Q: A loop methionine stands out at this site, with two binder helices against it. The target is the glucose-specific phosphotransferase enzyme IIA component from Megamonas: MGLFSKLFSSGEKNFVSPMTGKVIAMENVPDPAFAQKMMGEGCGIDLSDGTIVAPFDAEVTAAYPTGHAFGLKSEEDGTEILIHIGIDTVDLEGEGFDTNIRKGDKVKQGDVLVVVDLDIVRQAGKSLVSPIAFTGNEKVEVFKIGQNVIAGEKGLLNYE

The starting design is an 85-residue minibinder: SEEEKRKIIKRLNELLEEIEKFLDKMGDDLEKLKKLEEMMMEFLKEMRKHFPILTKEERKKLTEKFKGIYEREEKVYEKVEKKLQ

Backbone model:
Amino acid sequence: MGLFSKLFSSGEKNFVSPMTGKVIAMENVPDPAFAQKMMGEGCGIDLSDGTIVAPFDAEVTAAYPTGHAFGLKSEEDGTEILIHIGIDTVDLEGEGFDTNIRKGDKVKQGDVLVVVDLDIVRQAGKSLVSPIAFTGNEKVEVFKIGQNVIAGEKGLLNYE
Amino acid sequence: SEEEKRKIIKRLNELLEEIEKFLDKMGDDLEKLKKLEEMMMEFLKEMRKHFPILTKEERKKLTEKFKGIYEREEKVYEKVEKKLQ
């Protein structure tokens, strides 16, 4: 409980950024449910590239024909996350989202989940701020708020 | 499917209605506060599971209703906390 708890903690989780862009604090995601953490802790990424990857080895627990969101369950520790690409992007009915991922699939860290045409999203007037929510109520520490990250990059966040 | 989505939204609204009815009757009892929080967590679990299929208007309505419930729960929590002191 004192000094030794840090020596024997589980250590840093094996998580890479699923997205490329500017890291946005969750409270600044332009959807009240995410911003108020109803969906859990995490952050947003304001996308600058359309390739979205798995942040850890996972089973896909949810995938949508529209390709705008993915539920993943970590094979390492059972952590569940929601990756939601843009805001209100369900309205695009899959236009601009190219994916072959289905519920039940197994993915490895870094595997492509979807390729998104960012211009189609912008032209539809939708935000590209894309939340990553830890839906099991994990505590999340985000390290790079206000900075840019690249899909597959380590050091975006840690969780417990 | 359209039918599955309608059932999901109906389920979400039924959960919120049950919470609101419970809030109307519960008073400031610790056991009732614990039950309220369990009901709120059940709603959140279902909301999180299905959130990506909801339209902007559906999300707005559900989020606003839950925010109102949360604000009422905070007031009950404060009353219960006072009684335990």

How do they meet?

A: Binder helices 2 and 3 cover that methionine, Met38, and the surface beside it. Nothing here is measured in a lab: structures and outcomes alike are computed predictions.

Q: Binder Arg48 hydrogen-bonds to target Asn137 and the backbone of Met38 and Thr135. Binder Pro52 nestles among target Tyr64, Ala69, Leu82 and His84, while Leu54 grazes target Val90 and Lys56 meets target Asp88. Say whether R48V, P52V, L54I and K56R together raise binding.

A: They don't; predicted binding drops sharply. No reliable pose emerges. Losing arginine's hydrogen bonds may contribute, but no mutation is isolated.

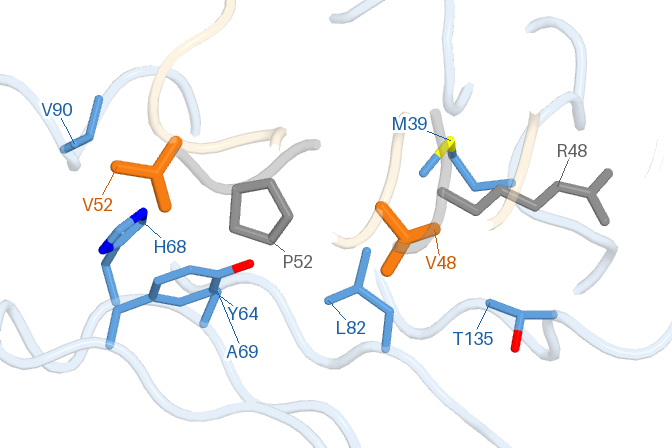
P52V and R48V near target Met39, Tyr64 and Thr135, with old side chains gray, new ones orange and target residues blue. Dashes in these pictures mark polar contacts in a single prediction; the text follows the consensus of the predictions, so the two can differ.

Q: Phe51, on helix 2, lies against target Ala33, Phe34 and Met39. Quick check on F51Y: gain, loss, or wash?

A: A predicted gain. Tyr51 keeps those contacts and hydrogen-bonds to target Asp31, so its hydroxyl probably suits the polar edge of this greasy patch. This variant becomes the template, the base for further mutations.

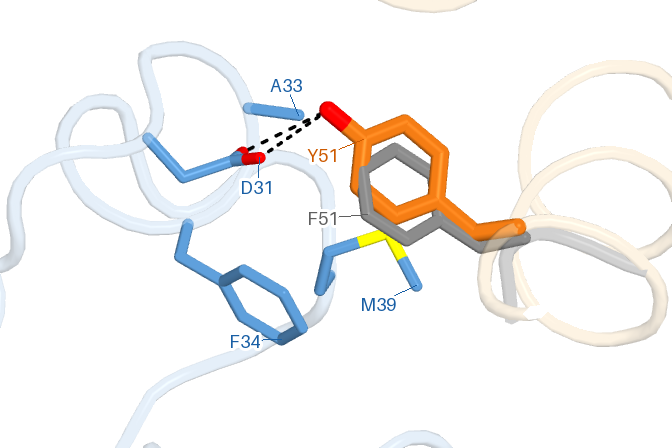
F51Y beside target Asp31, Ala33, Phe34 and Met39.

Q: Binder Met47 brushes target Met38 and Met39, Thr63 meets target Pro32 and Met38, and Phe66 also touches Met38. What happens to affinity with M47R, T63W and F66Y, plus Y51K at the new tyrosine?

A: Predicted affinity falls steeply, with no dependable placement. Putting charges against a nonpolar surface is one possible cause.

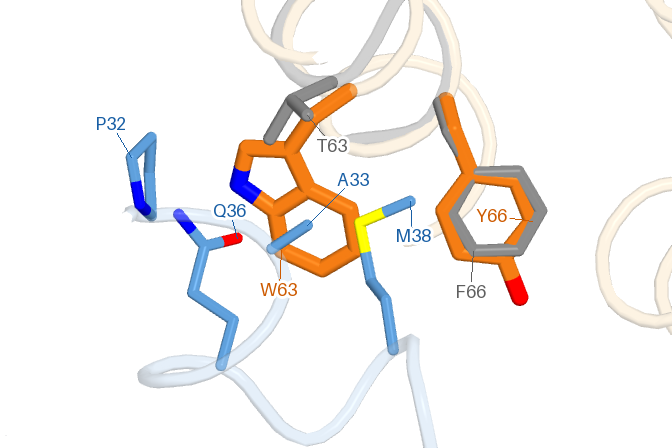
T63W and F66Y laid onto the earlier pose, near target Pro32 and Met38.

Q: On helix 3, Lys56 rests on target Asp88 and Phe66 on target Met38. Do K56I and F66E raise binding?

A: No, they lower it greatly in the prediction, and the pose is uncertain. Plausibly, isoleucine suits an acidic neighbour poorly, as glutamate does a methionine.

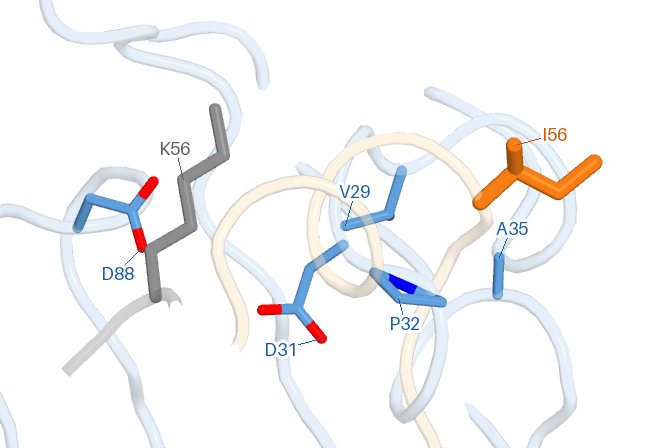
K56I overlaid on the earlier pose, near target Asp31 and Asp88.

Q: Binder Met47 only skims target Met38 and Met39. Is M47W alone a gain, loss, or wash?

A: A predicted loss. Trp47 presses on both methionines, but binder Thr63 loses target Pro32. The bulky ring may nudge the helices out of position.

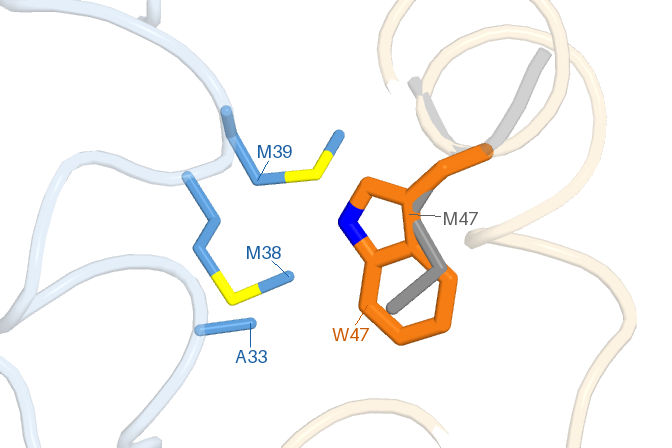
M47W with target Ala33, Met38 and Met39.

Q: Binder Leu44 and Phe66 touch target Met38, Lys49 has a backbone hydrogen bond to target Tyr64, and Lys56 meets target Asp88. How does affinity respond to L44V, K49R, K56A and F66L?

A: Computed affinity falls. Ala56 and Leu66 keep their partners, and binder Met47 and Tyr70 settle against Met38, but Val44 and Arg49 hardly reach the target. Those weakened contacts may outweigh the additions.

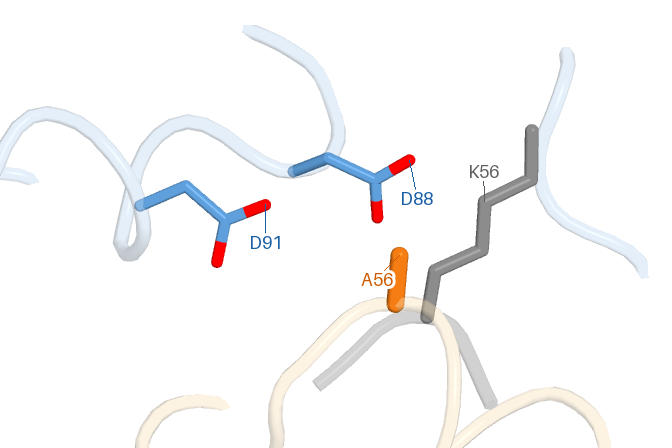
K56A near target Asp88 and Asp91.

Q: Binder Tyr51 bonds to target Asp31, and Ile53 leans on target Tyr64. Say whether Y51R with I53L raises binding.

A: It doesn't; modelled binding is far weaker, without a trustworthy pose. Arginine could pair with aspartate, but probably replaces the ring's packing poorly. I53L may also contribute.

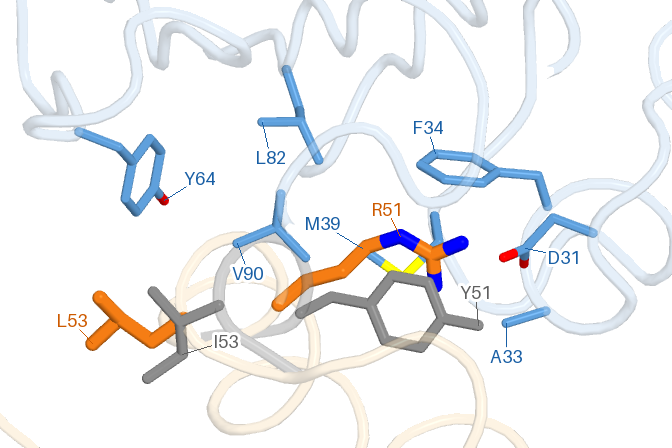
Y51R and I53L placed on the earlier pose, near target Asp31, Phe34 and Tyr64.

Q: Binder Arg48 grips the target backbone, while Arg59, on helix 3, forms a salt bridge with target Asp31 and a hydrogen bond to His84. R48F with R59Q: gain, loss, or wash?

A: A large predicted loss, with no settled arrangement. Phenylalanine's ring cannot donate those hydrogen bonds and glutamine lacks the charge, so either could be responsible.

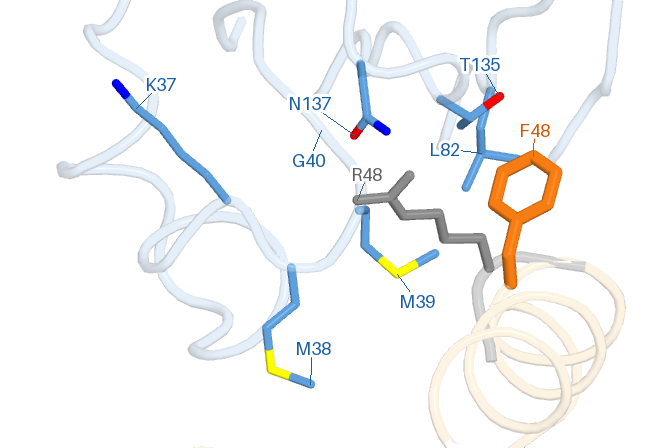
R48F near target Met38, Thr135 and Asn137.

Q: Binder Lys60 has no lasting target contact, and Thr63 sits on target Pro32 and Met38. What happens to affinity with K60N and T63V?

A: Predicted affinity rises greatly, making this the template. Val63 adds target Ala33, while Asn60 just grazes Pro32. Binder Tyr51 gains target His84, and Arg59 trades its His84 bond for packing against Asp31 and Pro32; binder Lys49 loses its Tyr64 bond. Swapping threonine's hydroxyl for a methyl likely suits this nonpolar patch, though the two mutations aren't separated.

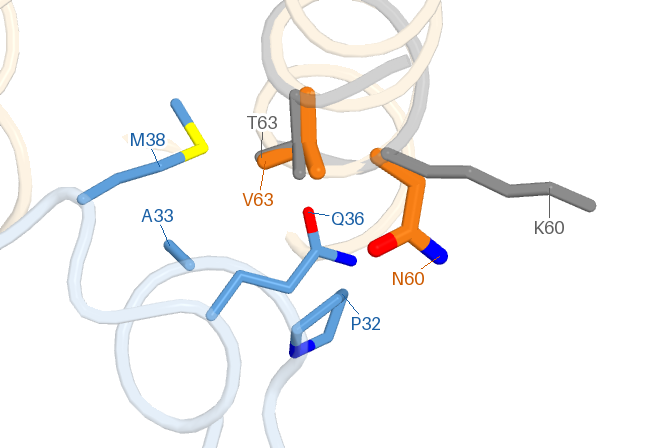
T63V and K60N beside target Pro32, Ala33 and Met38.

Q: Binder Leu44 contacts target Met38, and Tyr51 now spans target Asp31, Ala33, Phe34, Met39 and His84. Do L44M and Y51G raise binding?

A: No, expected binding is much lower. Gly51 makes no stable contact, Met44 scarcely reaches Met38, and binder Ile53 leaves target Tyr64. Binder Lys56 shifts from target Asp88 toward Asp31, Pro32 and Ile87. Removing the ring probably hollows out the interface.

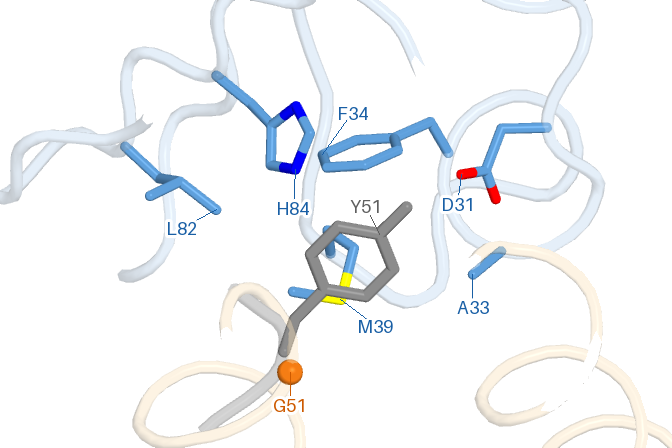
Y51G among target Asp31, Phe34, Met39 and His84.

Q: R48Y and Y51H replace the binder's backbone-gripping arginine and that same tyrosine. Gain, loss, or wash?

A: A heavy loss in the prediction, and no credible pose. Both new side chains can hydrogen-bond, but perhaps lack the necessary geometry.

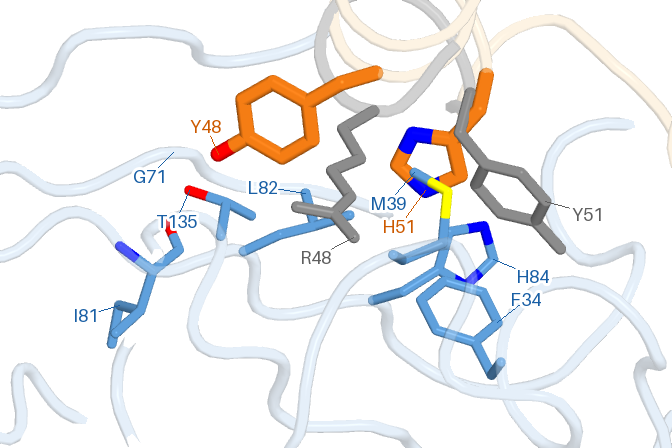
R48Y and Y51H near target Phe34, Met39 and Thr135.

Q: Binder Ile53 touches target Tyr64, Arg59 pairs with target Asp31 and Asp88, Asn60 brushes target Pro32, and Val63 covers Pro32, Ala33 and Met38. What do I53T, R59Q, N60Y and V63T do to affinity?

A: Modelled affinity falls sharply. Thr53 keeps Tyr64, but Gln59 hardly meets the aspartates, Tyr60 finds no steady partner and Thr63 misses Pro32. Lost charge pairing and looser packing likely matter, despite a new salt bridge from binder Lys56 to Asp88.

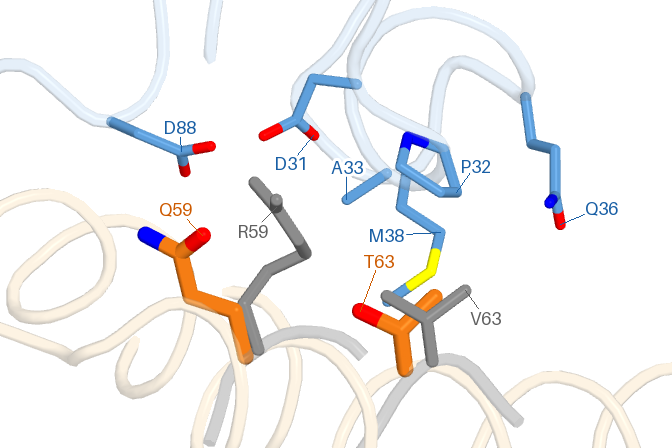
V63T and R59Q with target Asp31, Pro32 and Asp88.

Q: Binder Pro52 sits by target Tyr64 and Leu82, its backbone bonding to His68, and Arg59 holds the aspartates. Say whether P52S with R59H raises binding.

A: It doesn't; computed binding is far weaker, and the placement is unresolved. Serine offers less nonpolar surface, and histidine is shorter than arginine and mostly neutral, so both are suspects.

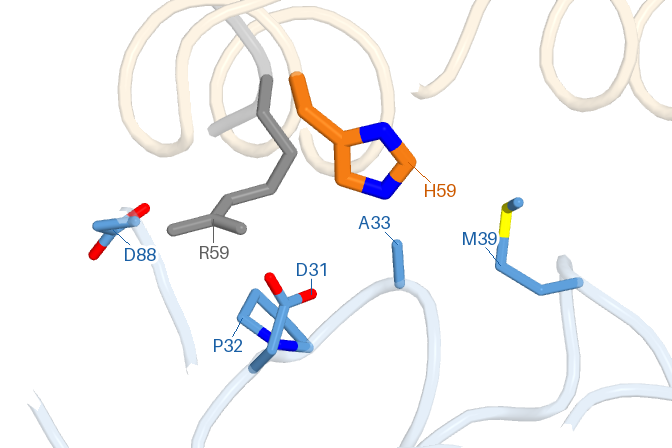
R59H superimposed on the earlier pose, near target Asp31 and Asp88.

Q: P52Y changes that same proline, and V63I the valine over target Pro32, Ala33 and Met38. Gain, loss, or wash?

A: A large predicted loss. There is no reliable pose to explain it, though tyrosine may be too big for proline's niche. Isoleucine's own effect is unknown.

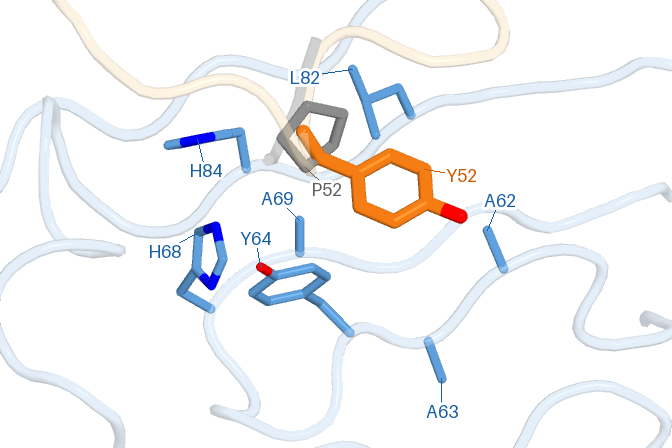
P52Y among target Tyr64, His68, Leu82 and His84.

Q: With binder Tyr51 bonded to target Asp31 and Val63 against target Ala33, what happens to affinity under Y51F and V63F?

A: It is predicted to fall a long way. Phe51 loses the hydrogen bond, Phe63 meets target Gln36 instead of Ala33, and binder Arg59 loses its packing. That fits the hydroxyl's earlier benefit, and the larger residue at 63 may add crowding.

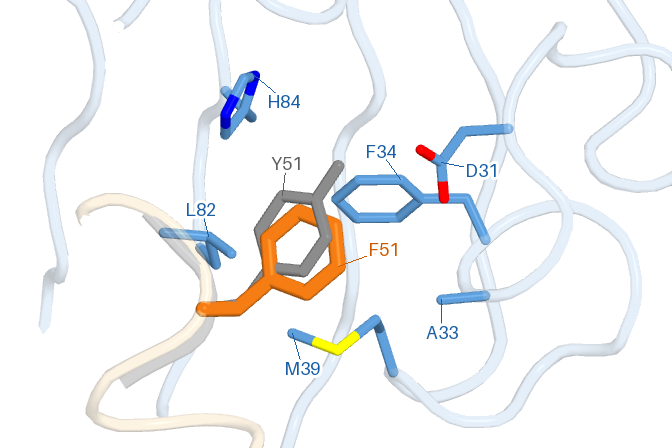
Y51F beside target Asp31, Phe34 and His84.

Q: Binder Arg6, on helix 1, has no steady target contact. Met47 skims target Ala33, Met38 and Met39, Phe66 rests on Met38, and Lys67 grazes target Gln36. Do R6K, M47F, F66W and K67A raise binding?

A: They do in the prediction, and this becomes the template. Phe47 lies firmly against Ala33, Met38 and Met39, and Trp66 keeps Met38. Lys6 and Ala67 add no contacts. Aromatic rings suit methionine, and phenylalanine may fit at 47 where tryptophan is too bulky, but no single mutation can take the credit.

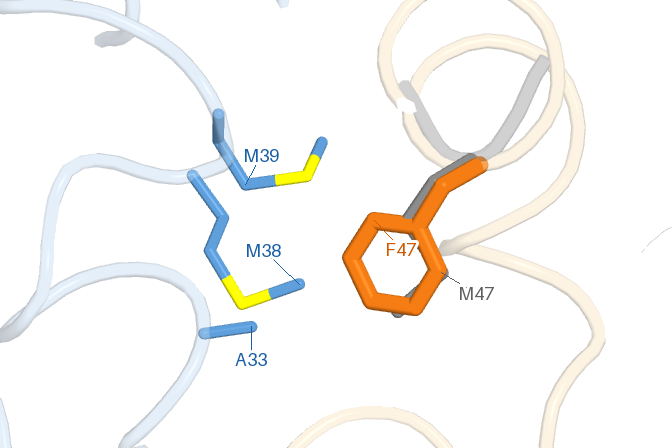
M47F against target Ala33, Met38 and Met39.

Q: Binder Glu37, on helix 2, has no regular partner on the target. E37D: gain, loss, or wash?

A: A predicted wash, so the template keeps glutamate. Asp37 has the same charge and no partner either, which probably explains it.

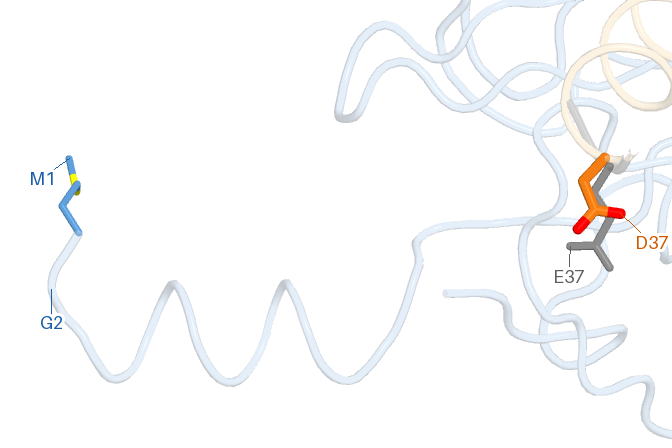
E37D with target Met1 and Gly2.

Q: Which design comes out best overall?

A: The one carrying R6K, M47F, F51Y, K60N, T63V, F66W and K67A. It has a confidently modelled interface and is predicted to bind far better than the start: SEEEKKKIIKRLNELLEEIEKFLDKMGDDLEKLKKLEEMMMEFLKEFRKHYPILTKEERNKLVEKWAGIYEREEKVYEKVEKKLQ

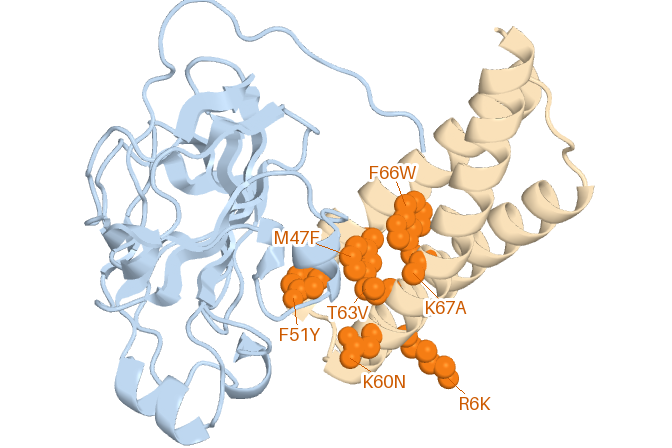
The final complex, with the target pale blue, the binder pale orange and side chains that differ from the start as orange spheres.

Q: What does this target want from a binder?

A: The predictions favor nonpolar cover for target Pro32, Ala33, Met38 and Met39, supplied by binder Leu44, Phe47, a compact Val63 and Trp66. Binder Tyr51 has the most direct support, with its ring on the greasy patch and its hydroxyl reaching target Asp31.

Around that core, they favor Arg48 bonding to the target backbone, Arg59 pairing with target Asp31 and Asp88, and a small Pro52 with Ile53 beside target Tyr64, although these positions only change in combination. They argue against tryptophan at 47 and, less directly, against replacing either arginine or the proline, removing the ring at 51, placing large rings at 63, or putting charges at 47 or 66 against the methionines.